Tuning a minibinder against a fungal phenazine biosynthesis protein

The starting design is a helical minibinder of 67 residues that rests its second and third helices against a phenazine biosynthesis protein from Agaricomycetes. All structures and binding effects here are computed, not measured in a laboratory.

Target sequence: MPQLHFTTLDVFTTTRYAGNPLAIVEVPSSVTLTPSQEQKIAKEFNLSETVFFYVPNATSAEGEARISIYTTEQELPFAGHPTVGTTYFLLELKKFKTDNGRAALKTQSGRIPITYDPHTLLASVNVAHDVLIHRPYTDVQHLAEVLGLTPPDIVIPLEGGDGVGLASIVKGMTFLLVELRDVGTLGRIKANGQEIVVLGSGVRAGEAPWLAGGFVGIYCFVLDPESGKDGHRKLRTRMFSGSLEDPATGSAACTLGAWMSLTRPLAGKEERFEITQGVEMGRKSDIIVSVVKGEQGLEGVKLEGSAVKVMEGVLEV

Starting design: ESALERLERILRENPGNLEVYRRLTIIAAEYLAANPDDDSEEYEEFKEFYKEASKKAQRLFRDLFLQ

Computed backbone of the complex, before any changes:
């Protein structure tokens, strides 16, 4: 019966007991787990995600780390805080061998280049940048009711028509991007558990596979009044899906950064978003998103954060 | 059997199946988007199907994420 080493981290923080928790299980090359065994282990940890890192053998390519990512119910092709946390784990804690300074995760969704800077304490991953921006969500009265707010609490910018931003980061994962008046308003949110159904917002040809039948999150944000200088923005955020609140949502942050860079561009090729999430739930998280703009859209999106080790041990298979 | 009745039957036969909910919800969304000026009773029944299927799909996805 093999024993497997595990490490837990708090991601998007340098402070223990904040950020978004992650478990990482090391699988030696001498051990083969079935997907069913991995799913049961992830369910036992009962964290939002668990990562399996398959330790390389002598024939493995240098600088490449094969992983799988599980929720308590299924394997995912990609997830934001698990990849940031695994980057920190590999490059800072394990001192994983690079190929001439280059490293990547091999995931179900493909290769993801990774870096870690020990001076800034930031793990960095490149993420998908083919964000699809939909027509705005216009039922502001209903949105306010879902959040326990009133319509005047929600900021509707002039260039946004009469609605809030609506964008998908991948097919089946969509966020409402809800600007609130101030941090006090952000703190007053009382999500009532109702789902937002995106219908009649002017779905365009080809958008249904992105919008329909998948995850919808409500990402509320407050922009710091001094934002916009030198291509930098600072934001406070909260993410809800029904009555569930997530402490740090990398996919939501990337969607917001991409959406703002396309709809409210600042001068310069690169825009940086410094996002603080999870404060109201006692799990403060610091998420950094960098967006590289091109001639006809985005050339890249980078997700960055710190992590800190919390626990380690062994599990019996 | 009507198109709507067929969709409803498929959901009854596959309760809690996330992929089935996702695919049928997409089909309904595409139908509604292609017929924006339709105000028939059948179209309104399709809108209600879409709303309820979407809510169930979102709850199933949310339960999987545990965020």
């Amino acid at each position: 019966m093999p024993q497997l080493h595990f490490t837990t981290l708090d991601v998007f923080t340098t402070t223990r007991y904040a950020g978004n928790p992650l478990a990482i299980v090391e699988v030696p090359s001498s051990v083969t787990l079935t997907p069913s065994q991995e799913q049961k282990i992830a369910k036992e940890f009962n964290l939002s995600e668990t990562v399996f890192f398959y330790v390389p053998n002598a024939t493995s390519a240098e600088g490449e780390a094969r992983i799988s990512i599980y929720t308590t119910e299924q394997e995912l092709p990609f997830a934001g805080h698990p990849t940031v946390g695994t980057t920190y784990f590999l490059l800072e804690l394990k001192k994983f061998k690079t190929d001439n300074g280059r490293a990547a995760l091999k995931t179900q969704s493909g290769r993801i280049p990774i870096t870690y800077d020990p001076h800034t304490l930031l793990a960095s991953v490149n993420v998908a940048h083919d964000v699809l921006i939909h027509r705005p969500y216009t039922d502001v009265q209903h949105l306010a009711e879902v959040l326990g707010l009133t319509p005047p609490d929600i900021v509707i910018p002039l260039e946004g028509g009469d609605g809030v931003g609506l964008a998908s980061i991948v097919k089946g994962m969509t966020f409402l991007l809800v600007e609130l008046r101030d941090v006090g308003t952000l703190g007053r949110i009382k999500a009532n558990g109702q789902e937002i159904v995106v219908l009649g917002s002017g779905v365009r040809a080809g958008e249904a596979p992105w919008l329909a039948g998948g995850f919808v999150g409500i990402y509320c944000f407050v922009l710091d009044p001094e934002s916009g200088k030198d291509g930098h923005r600072k934001l406070r955020t909260r993410m809800f899906s029904g009555s569930l609140e997530d402490p740090a949502t990398g996919s939501a942050a990337c969607t917001l950064g991409a959406w703002m860079s396309l709809t409210r561009p600042l001068a310069g090729k690169e825009e940086r978003f410094e996002i603080t999430q999870g404060v109201e739930m006692g799990r403060k998280s610091d998420i950094i998103v960098s967006v590289v703009k091109g001639e006809q859209g985005l050339e890249g999106v980078k997700l960055e954060g710190s992590a800190v080790k919390v626990m380690e041990g062994v599990l019996e298979v | 059997e009507s198109a709507l009745e067929r969709l409803e039957r498929i959901l009854r036969e596959n309760p809690g199946n996330l992929e089935v909910y996702r695919r049928l919800t997409i089909i309904a969304a595409e139908y509604l988007a292609a017929n924006p000026d339709d105000d028939s009773e059948e179209y309104e029944e399709f809108k209600e199907f879409y709303k309820e299927a979407s809510k169930k799909a979102q709850r199933l996805f949310r339960d999987l994420f545990l965020q």

Helix 2 of the binder covers the target's Val203, Ala208, Pro209 and Ala212. Helix 3 runs from the target's Leu199 and Val197, past Glu195, to Phe215 and Leu76. Each mutant is built on the best design so far, called the template, and compared with it.

When R59H+R62K+L64Q is introduced into the starting design, predicted binding weakens. In helix 3, His59 keeps only a hydrogen bond where arginine forms a salt bridge with the target's Glu195. Lys62 retains its own bridge but leaves the target's Gly242 and Leu244, and Gln64 loses a backbone hydrogen bond to the target's Thr71. Any of these losses could contribute.

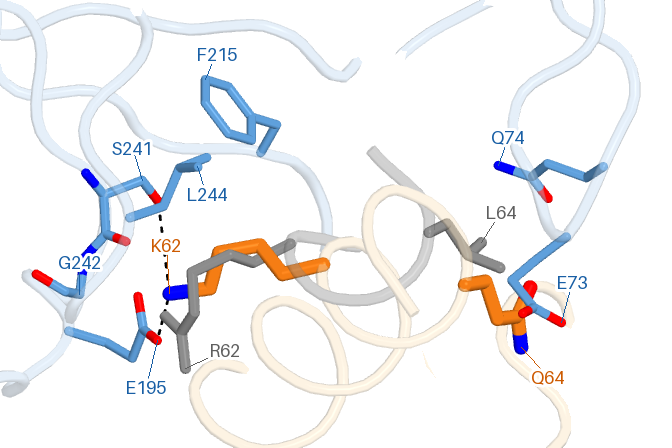
R62K and L64Q near Glu73, Glu195 and Ser241, with old side chains in gray, new ones in orange and target residues in blue. Here and below, any dashes link polar atoms that lie close in one sampled model; a bond that most other predictions lack is treated as absent in the text.

For R62K alone, the prediction is a setback. Lysine still pairs with the target's Glu195 but gives up arginine's packing against Ser241, Gly242 and Leu244. Positive charge therefore seems to be only part of the job, with arginine's broad, flat tip also covering target surface. The starting design remains the template.

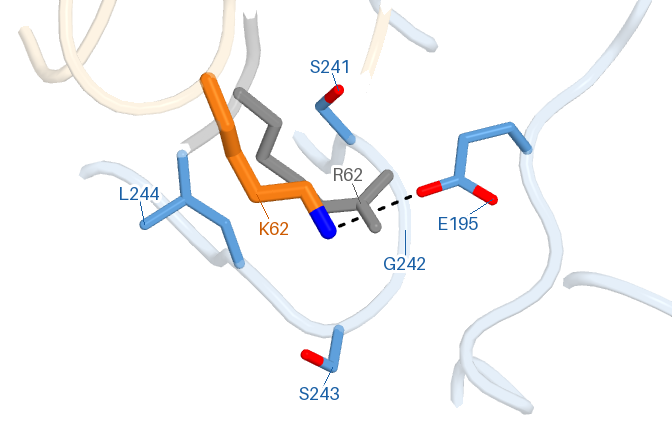
R62K beside the target's Glu195, Ser241, Gly242 and Leu244.

I26L+A57G+R62V+F65V leaves the binder's modelled hold far looser. The mutant cannot be placed reliably, so only the old contacts offer clues. Valine cannot reproduce Arg62's salt bridge, and it is much smaller than Phe65, which reaches the target's Leu76 and Met173. Glycine may also destabilize helix 3.

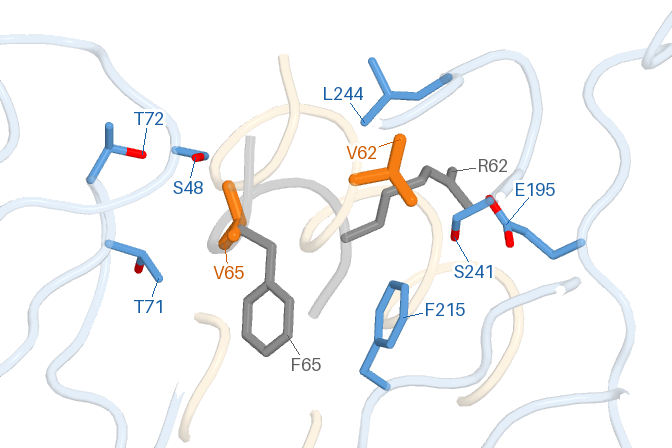
R62V and F65V with the target's Thr71, Glu195, Phe215 and Leu244.

In silico, L66F should raise affinity. Near the end of helix 3, Leu66 only grazes the target's Leu244, whereas phenylalanine settles against Met173, Phe215 and Leu244. The larger ring probably buries a hydrophobic patch that leucine leaves open. This mutant becomes the template.

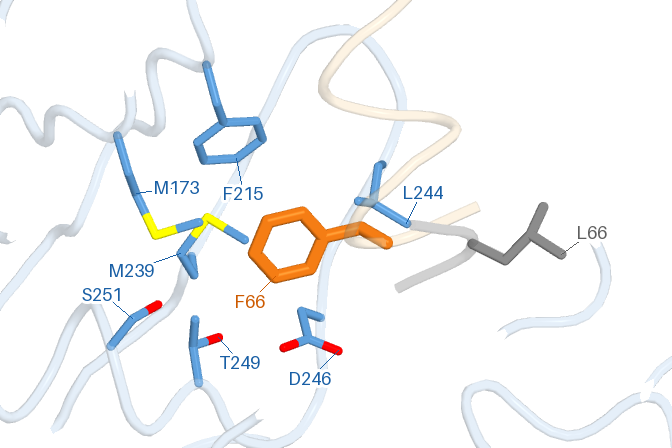
L66F among the target's Met173, Phe215 and Leu244.

When I26Y+Y50R+A57M+R62E goes into that template, predicted binding is greatly weakened, and no trustworthy arrangement of the complex emerges. Glu62 would put a negative charge beside the target's Glu195, turning attraction into repulsion. Met57 may also be too bulky where alanine lies against the target's Gly213, though neither effect is isolated.

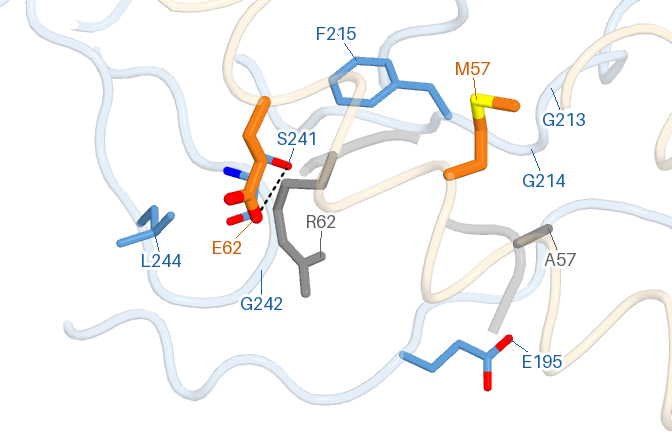
R62E and A57M near the target's Glu195, Gly213 and Ser241.

The computed verdict on I26Y+Y50P+K51Q+K55Y is a large setback, again without a dependable bound structure. In the template, Tyr50 lies along the target's Val197 to Leu199 and hydrogen bonds to the Val198 backbone. Proline would forfeit that bond and could kink helix 3, while tyrosine might crowd Ile26's place on helix 2.

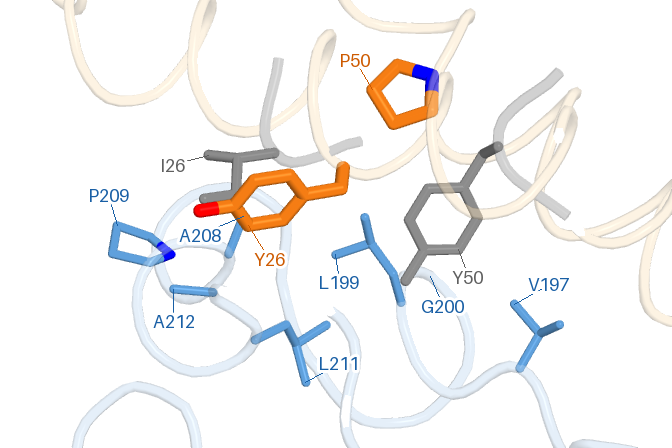
I26Y and Y50P with the target's Val197, Leu199, Ala208 and Pro209.

A33V+S54D+L64I tightens the modelled hold. Val33, in helix 2, presents more hydrophobic surface than alanine to the target's Val203. Where Ser54 touches the target's Val197, Asp54 hydrogen bonds to the backbone of Gly213, a natural role for a carboxylate beside a loop. Ile64 meets the target's Glu73 and Gln74, and its backbone bonds to Thr71. All three mutations pass into the template, their separate contributions unknown.

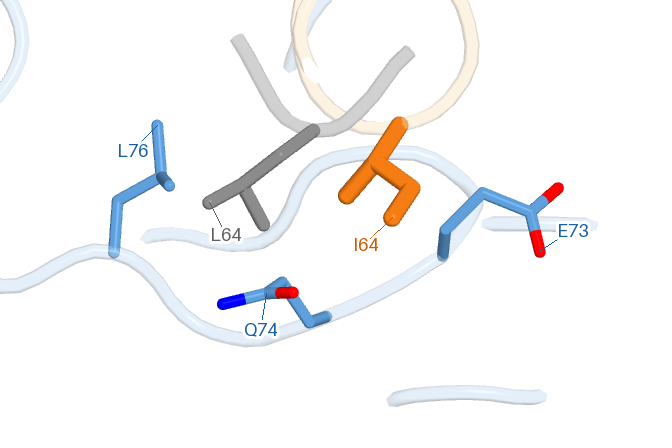
L64I beside the target's Glu73, Gln74 and Leu76.

By calculation, V33D+D54M+I64F should lower affinity sharply. Asp33 loses valine's contact with the target's Val203, plausibly because a charge suits that nonpolar spot poorly. Met54 touches the target's Val197 and Ala212 but lacks the hydrogen bond to Gly213. Phe64 keeps only the target's Gln74 as a partner.

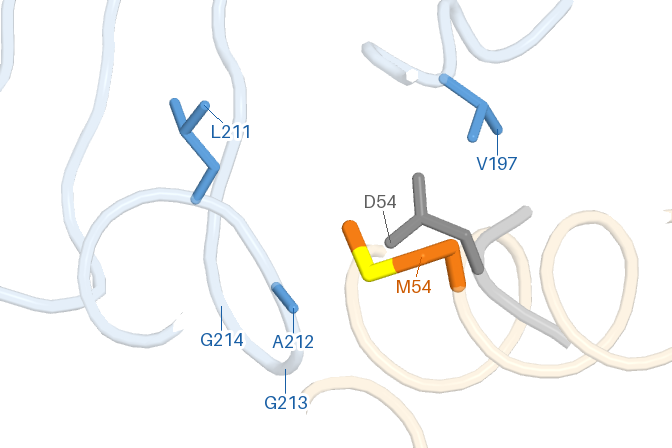
D54M near the target's Val197, Ala212 and Gly213.

With N17D+T25A+F65Y introduced, predicted binding is essentially unchanged. Binder residue 17 sits in a loop with no lasting target contact in either form. Ala25 merely brushes the target's Ala212 and Gly213, where threonine sits more snugly, while Tyr65 stays on the target's Leu76 and trades packing against Gln74 for a hydrogen bond. The effects may be small or may cancel, and the template stands.

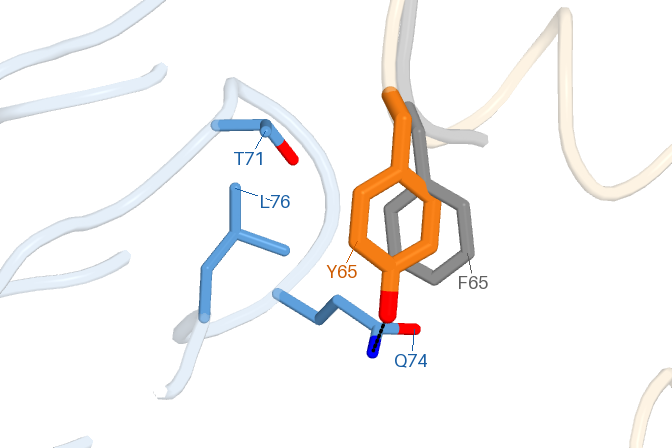
F65Y with the target's Thr71, Gln74 and Leu76.

For T25A+A29L+F61N+D63K, the prediction is an improvement. In helix 2, Ala29 touches the target's Leu199, whereas Leu29 spans the nonpolar Val203, Ala208 and Ala212. In helix 3, Asn61 keeps phenylalanine's contacts with the target's Gly214 and Phe215 and adds hydrogen bonds to the backbone of Gly213 and Gly214. These look like the likeliest contributors, since Ala25 retains only the target's Ala212 and Lys63 has no stable partner, but neither is tested alone. All four are carried forward.

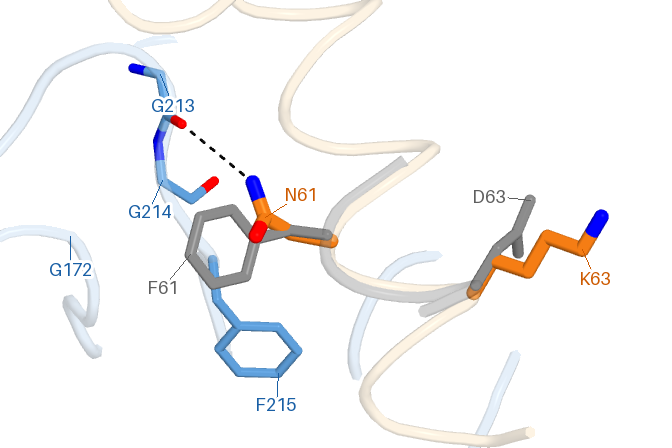
F61N and D63K with the target's Gly213, Gly214 and Phe215.

A25V+I26M+R62T+F65M leaves the expected hold much looser than the new template's. Val25 and Met26 preserve the old helix 2 contacts, and Met65 stays on the target's Phe215 while exchanging Met239 and Asp246 for Leu76. Thr62 hydrogen bonds to the target's Ser241 but reaches neither Glu195 nor Leu244. Given the result for R62K alone, losing arginine probably accounts for part of the drop.

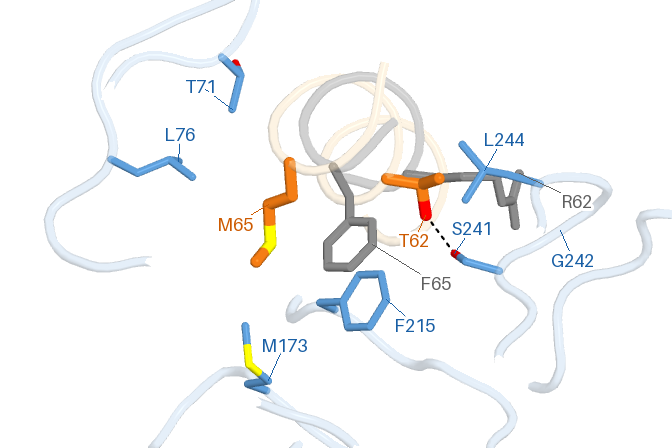
F65M and R62T near the target's Leu76, Phe215, Ser241 and Leu244.

In silico, K51E should not appreciably alter affinity. Lysine and glutamate both lean on the target's Leu199 from helix 3, which suggests that this contact uses the side chain's carbon stem regardless of charge. The template keeps Lys51.

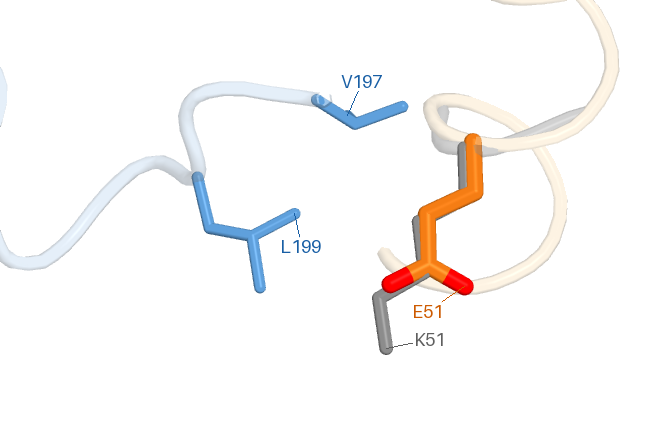
K51E beside the target's Val197 and Leu199.

When I64L restores the original leucine, predicted binding stays about the same. Both isomers touch the target's Gln74, and leucine's added contact with Glu73 brings no evident benefit. This hints that the earlier gain from A33V+S54D+L64I owes more to the other two mutations, although the surrounding sequence now differs. Ile64 stays.

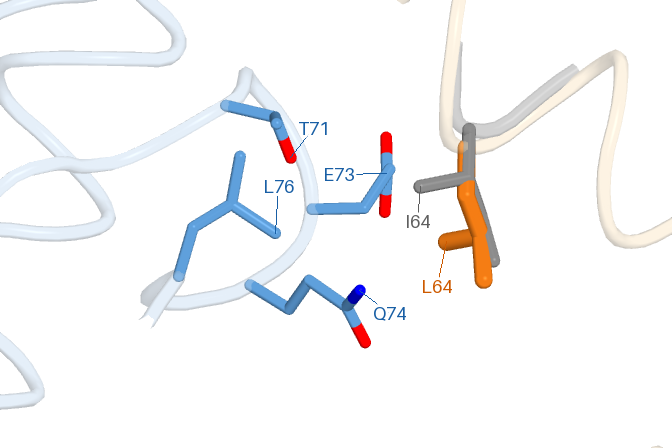
I64L with the target's Thr71, Glu73, Gln74 and Leu76.

The computed result for A25K+L29V+E30R+R59E is a major setback, and the binder finds no well-defined position on the target. Lys25 would bring a long, charged side chain up against the target's Ala212, and Val29 would offer less reach than leucine. Glu59 would face the target's Glu195 with a like charge in place of a salt bridge. These explanations remain inferences, and none of the mutations is kept.

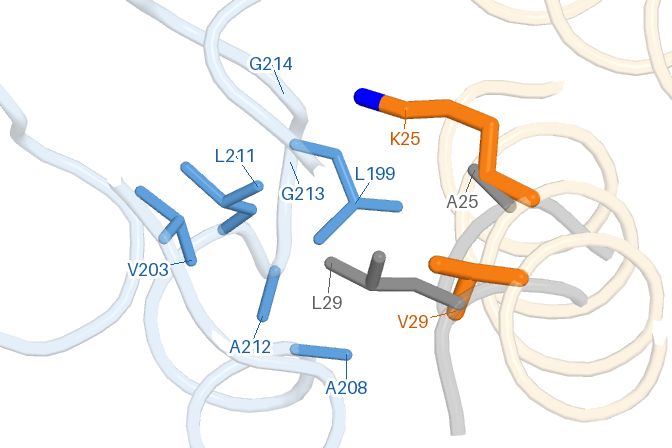
L29V and A25K near the target's Val203, Ala208 and Ala212.

The best design overall carries T25A+A29L+A33V+S54D+F61N+D63K+L64I+L66F. It is predicted to bind far better than the starting design, and its interface is modelled with confidence.

Final design: ESALERLERILRENPGNLEVYRRLAIIALEYLVANPDDDSEEYEEFKEFYKEADKKAQRLNRKIFFQ

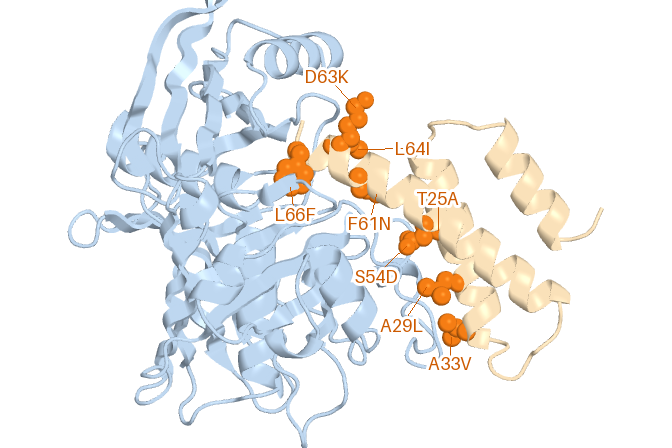
The final complex, with the target in pale blue, the binder in pale orange and side chains that differ from the start as orange spheres.

The predictions favor a binder whose helix 2 offers nonpolar side chains, here Ile26, Leu29 and Val33 alongside a small residue at 25, to the target surface from Val203 to Ala212. On helix 3 they favor Tyr50 along the target's Val197 to Leu199, and short hydrogen bonding residues, Asp54 and Asn61, facing the target backbone at Gly213 and Gly214. Those preferences rest on grouped mutations. The cleanest evidence is for Arg62, which joins Arg59 at the target's Glu195 while also covering Leu244, and for a large aromatic ring at 66.

Binder positions 51 and 64 tolerate at least glutamate and leucine, respectively. The predictions argue against replacing Arg62, even with lysine, and more tentatively against acids facing the target's Glu195, new charges on the nonpolar face of helix 2, and proline or glycine within helix 3.